The starting design is a nanobody that sits on a patch of strands and loops in a MaoC-like domain-containing protein. A structure prediction model, not a bench experiment, is the source of every structure and binding effect described here.

Target: MADQIYFEDVEEGSALPTVRKDPTTQQLVKYAGASGDYYQIHYDKDFAKNNDLPDVILHGALKNAFLGQLMTDFVGINGSLKKLSVQYRAMDIPGTPVFAKGVIKKKYVEDGENIVECEIQLETHEGTVTTPGYAIASLPTRE

Starting nanobody: EVQLVESGGGVVQPGGSLRLSCVASRISLRYSVVAWYRQTPGNQRDWLATIFDDGSAKYADSVKGRFTVSRDNAKNTVYLQMNSLRPEDTALYYCRDLIKDYWGQGTLVTVSS

Numbering runs sequentially along each chain, with no antibody scheme. The binder's W47, T50, F52, K58 and L98 gather around the target's H125, while its V33 and I99 lie against the target's F99. Binder D53, R96 and D101 form salt bridges with target R20, E123 and K101, respectively. Each mutant is compared with the template, meaning the best design so far.

The first mutant is Y31→L in CDR1, where the tyrosine has no lasting contact with the target. Swapping in leucine is predicted to leave an equally good binder. Leucine makes no lasting contact either, which probably explains the tie, and the template keeps Y31.

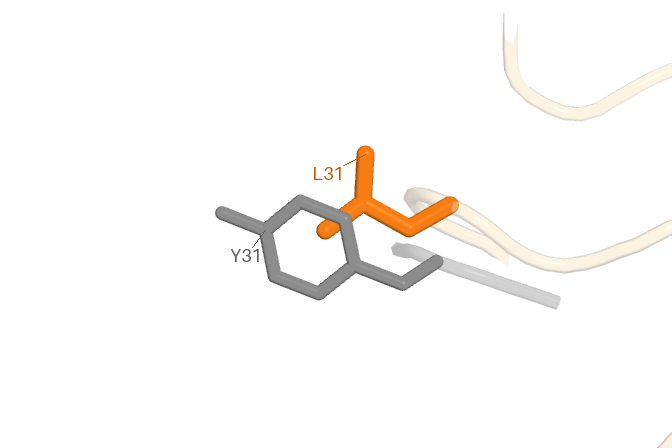
Y31→L, with no target residue near enough to draw; close-ups show the old side chain in gray, the new in orange and target residues in blue. Each close-up shows one of several predicted models, with close polar atoms joined by dashes; the text follows the consensus of the predictions, so the two can differ.

L98→R changes a CDR3 leucine that rests against target H125 and makes a backbone hydrogen bond to target K101. Predicted binding goes down sharply. The model cannot place this mutant reliably. A long, charged side chain probably fits poorly in a snug space beside the target's lysine.

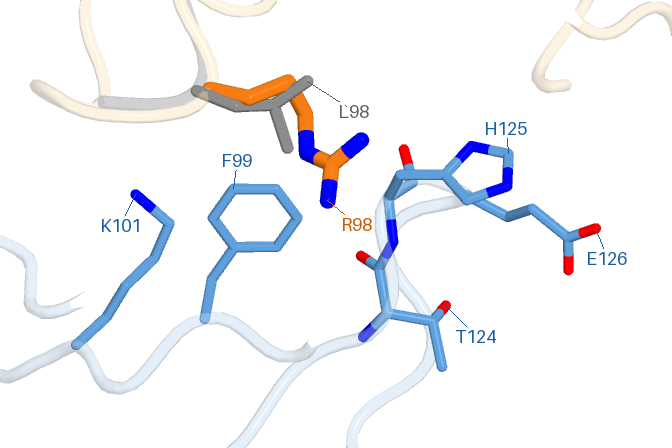
L98→R laid onto the template's pose, with target F99, K101, T124, H125 and E126.

K100→H replaces a CDR3 lysine that has no steady partner on the target. Here the model reports improved binding. Histidine finds no steady partner either, so the contacts don't explain the gain, though shedding positive charge near target R20 and K101 might help. H100 joins the template.

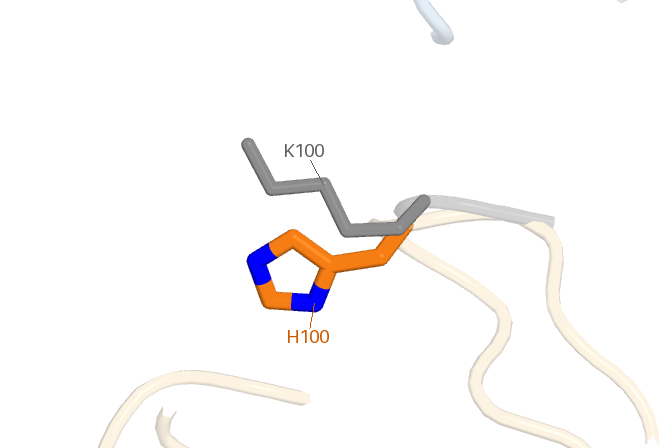
K100→H, with no target residue within drawing range.

Next door, the binder's I99 leans on target R20 and F99, and its backbone hydrogen-bonds to target T18. With I99→H, the modelled binder ends up binding much worse. The backbone bond survives, but the contacts with R20 and F99 are gone. Histidine apparently offers nothing to replace them.

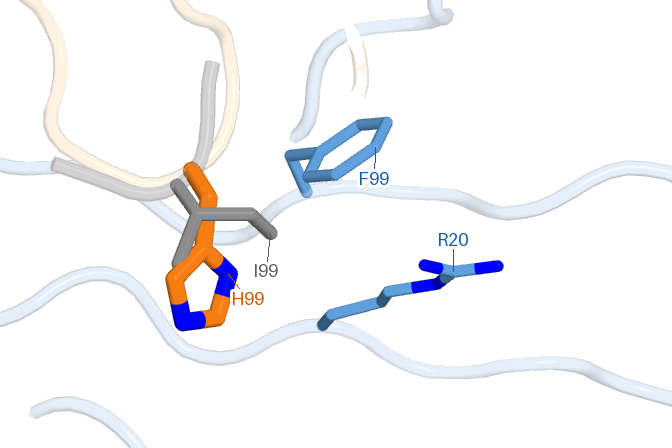
I99→H beside target R20 and F99.

T50→H changes a CDR2 threonine that both touches and hydrogen-bonds to target H125. Following this change, the target is expected to be bound far worse than by the template. No dependable pose emerges. The likely trouble is a bulky ring crowding the space where a small hydroxyl-bearing side chain meets H125.

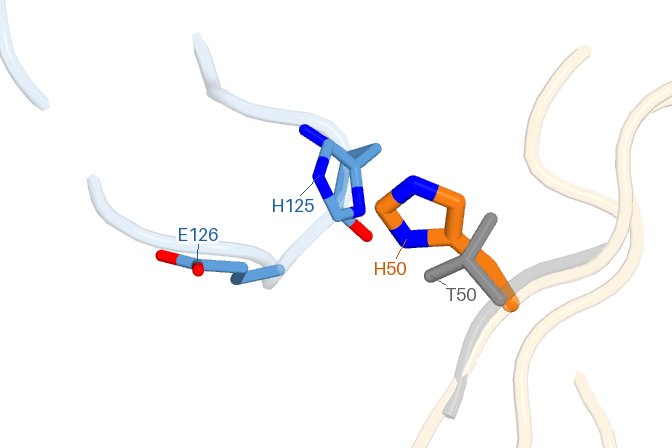
T50→H superimposed on the template's pose, with target H125 and E126.

D101→N neutralizes the CDR3 aspartate that pairs with target K101. The binder with this change about matches the template in predicted binding. Asparagine hydrogen-bonds to target T18 and K101, which plausibly makes up for the lost salt bridge. The template keeps D101.

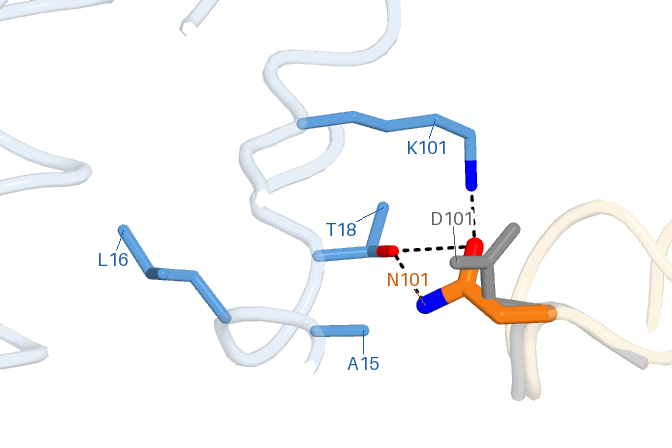
D101→N with target A15, L16, T18 and K101.

L98→Y returns to the binder leucine, which in this template touches target F99 and H125 and keeps its backbone bond to K101. Putting in tyrosine is predicted to give a far weaker binder. The model finds no convincing placement. Since tyrosine is uncharged, this suggests that size or shape matters here, beyond any effect of arginine's charge.

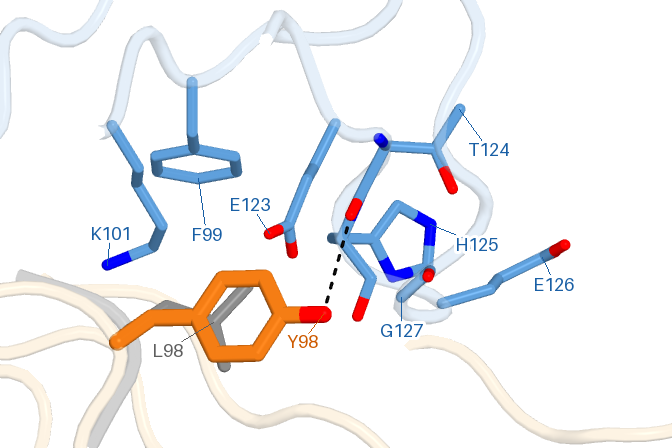
L98→Y among target F99, K101 and E123 through G127.

D53→R reverses the charge of the CDR2 aspartate that forms a salt bridge with target R20. In the model, binding drops steeply. The nanobody adopts a different pose, in which R53 has no lasting target contact. Repulsion between the arginines would be a natural reason to abandon the original arrangement.

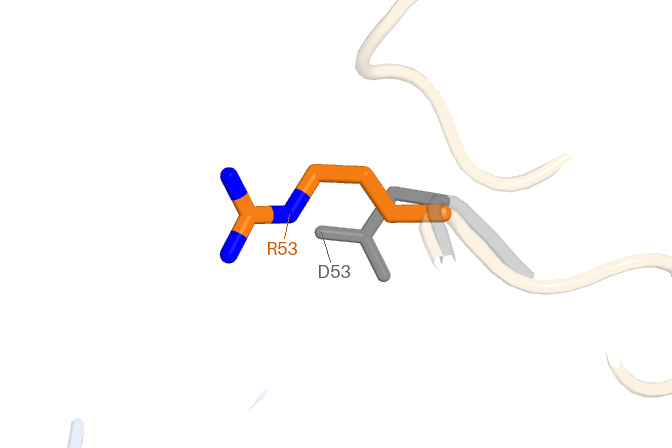
D53→R with the template superimposed on the mutant's pose and no target residue near enough to show.

D53→N takes the same partner of target R20 and removes its charge while keeping its shape. The model's verdict is severely impaired binding. It settles on no trustworthy pose. Asparagine should neither crowd nor repel R20, so the negative charge itself seems to be what counts. Compare binder position 101, where the same swap is tolerated.

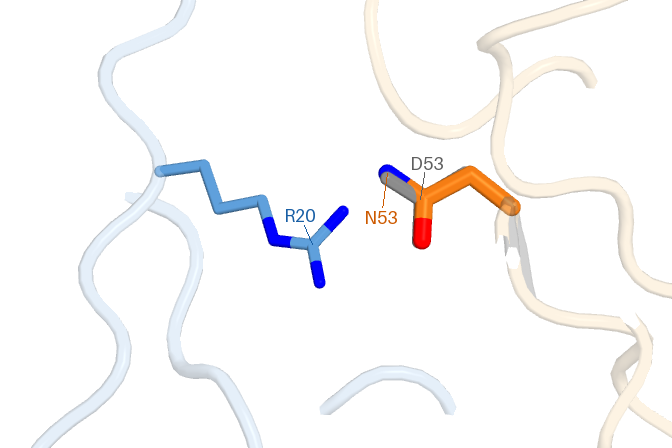
D53→N laid onto the template's pose, next to target R20.

The binder's F52, in CDR2, lies against target P97 and H125. With F52→N, predicted binding ends up far worse. The mutant's position on the target is uncertain. Proline and histidine rings make good partners for an aromatic face, which a small polar amide probably cannot imitate.

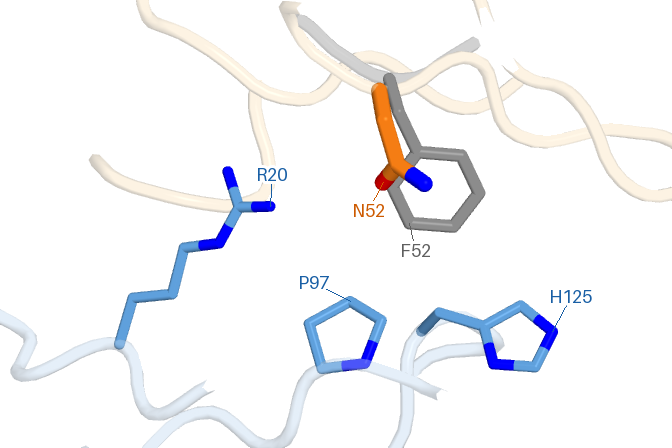
F52→N with target R20, P97 and H125.

F52→T puts a short, branched side chain in place of that same ring against target P97 and H125. After this change, the target is predicted to be held much more weakly than by the template. Again there is no reliable pose. Threonine has a methyl group, but presumably too little reach and surface to cover both partners.

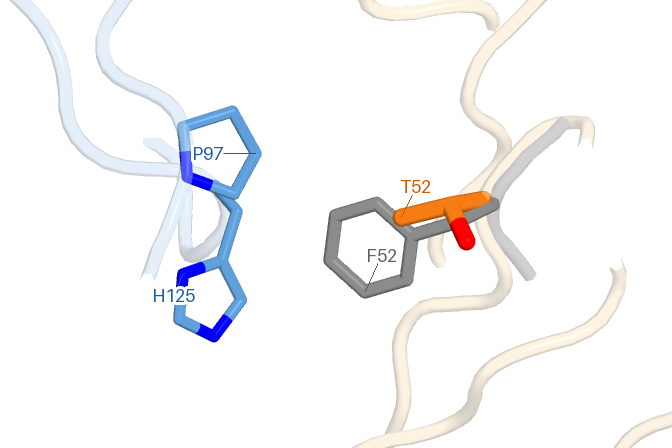
F52→T beside target P97 and H125.

I99→D puts an acid in place of the binder isoleucine that touches target R20 and F99 and bonds through its backbone to T18. This mutant outbinds the template in the prediction. The old contacts give way to a salt bridge with R20, which already pairs with binder D53. That charge pairing seems to be worth more than isoleucine's contacts, and it is something a mostly neutral histidine cannot supply. The template now carries D99 and H100.

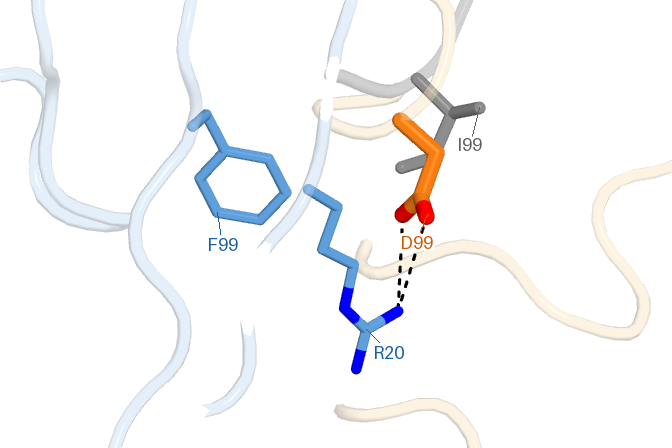
I99→D with target R20 and F99.

L98→F tries a purely hydrophobic ring at the binder leucine lying against target F99 and H125. The swap is expected to leave a much weaker binder. Phenylalanine retains those contacts and the backbone bond to target K101, and now also presses against that lysine, so the contacts alone don't explain the loss. Taken with arginine and tyrosine, it suggests that anything larger than leucine strains the fit.

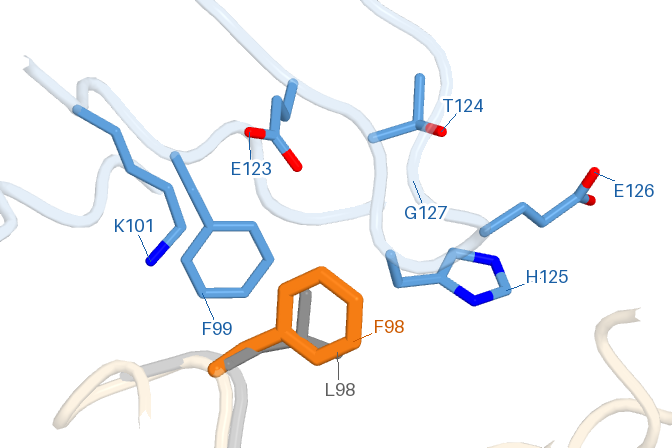
L98→F surrounded by target F99, K101 and E123 through G127.

K58→D changes a CDR2 lysine that runs alongside target H125. Computed binding falls a long way. The model cannot dock the mutant with confidence. Aspartate may be too short to cover H125, and its charge may be unwelcome near target E126, but this mutant cannot separate those effects.

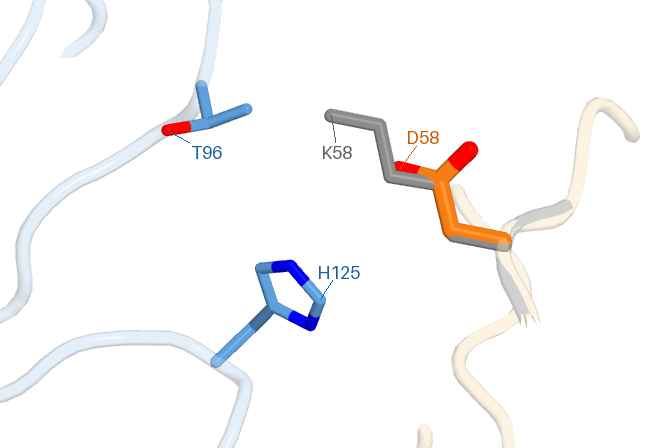
K58→D overlaid on the template's pose, with target T96 and H125.

F52→Y adds just a hydroxyl to the binder ring that contacts target P97 and H125. The model returns greatly impaired binding. No credible pose is found, so the cause is a guess: the ring's tip may have no room or no partner for a polar group. Evidently being aromatic is not enough.

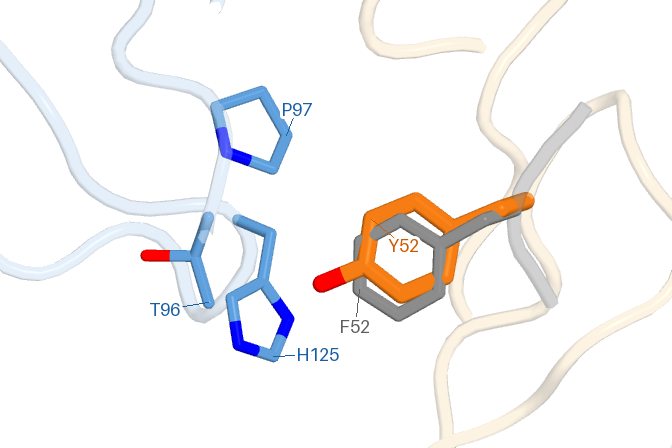
F52→Y near target T96, P97 and H125.

D99→E lengthens the binder acid now paired with target R20 by one methylene. The binder ends up binding worse in the model. Glutamate keeps the salt bridge and also lies against R20, so no lost contact accounts for this. Perhaps the shorter, less flexible aspartate positions its charge better. D99 stays.

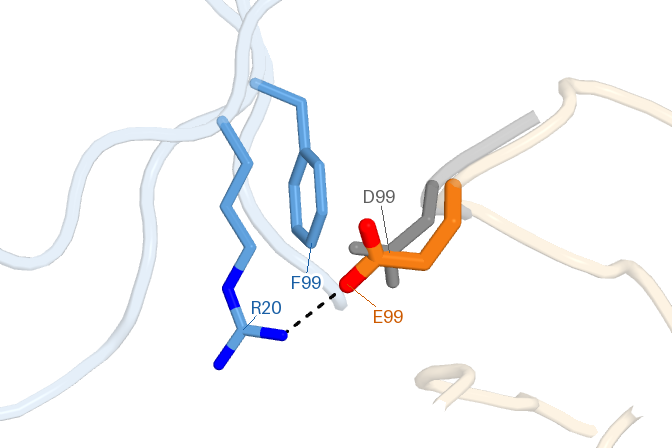
D99→E with target R20 and F99.

D101→Y replaces the binder aspartate that touches target K101 and forms a salt bridge with it. Following the change, the target should be bound far worse than by the template, according to the model. Tyrosine contacts target A15 instead, and binder H100 gains a backbone hydrogen bond to K101. These apparently don't substitute for a side chain that engages the lysine directly, as both aspartate and asparagine do.

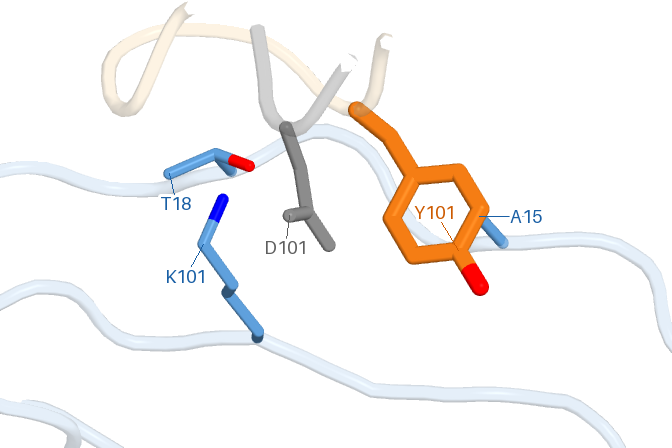
D101→Y with target A15, T18 and K101.

Y31→K changes the CDR1 tyrosine, which in this template only grazes target R20. The mutant roughly matches the template in predicted binding. Lysine likewise just brushes R20, so this position seems too peripheral for its chemistry to matter much. Y31 is retained.

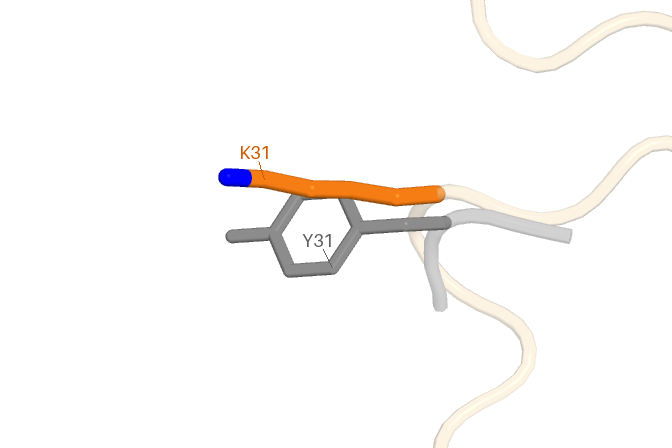
Y31→K, with no target residue close enough to appear.

The best design overall therefore carries K100→H and I99→D. It is predicted to bind far better than the start, with a confidently modelled interface that also shows framework Y37 hydrogen-bonding to the backbone of target H125.

Final nanobody: EVQLVESGGGVVQPGGSLRLSCVASRISLRYSVVAWYRQTPGNQRDWLATIFDDGSAKYADSVKGRFTVSRDNAKNTVYLQMNSLRPEDTALYYCRDLDHDYWGQGTLVTVSS

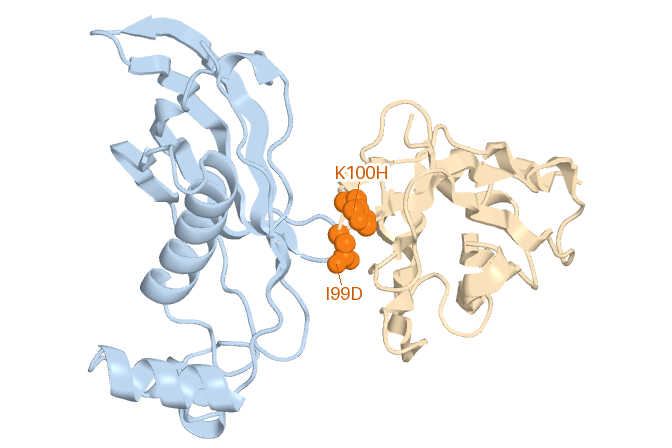
The whole final complex, with the target in pale blue, the binder in pale orange and the side chains that differ from the start as orange spheres.

For this target, the predictions favor a close fit around H125 and its neighbors P97 and F99. On the binder, that means a small hydrogen-bonding threonine at 50, phenylalanine at 52, lysine at 58 and leucine at 98. Avoid extra bulk at 50 and 98, an acid at 58, and either small polar residues or tyrosine at 52. Binder V33, Y37, W47 and R96 also make contact but go untested.

The predictions also favor acids facing target R20, with aspartate at binder positions 53 and 99. Position 53 appears to need its negative charge, and 99 prefers aspartate over glutamate, isoleucine or histidine. Target K101 is well served by a compact polar partner at binder position 101, either aspartate or asparagine, but not by tyrosine. Histidine is favored over lysine at binder position 100 for reasons that remain unclear, while position 31 accepts tyrosine, leucine or lysine about equally.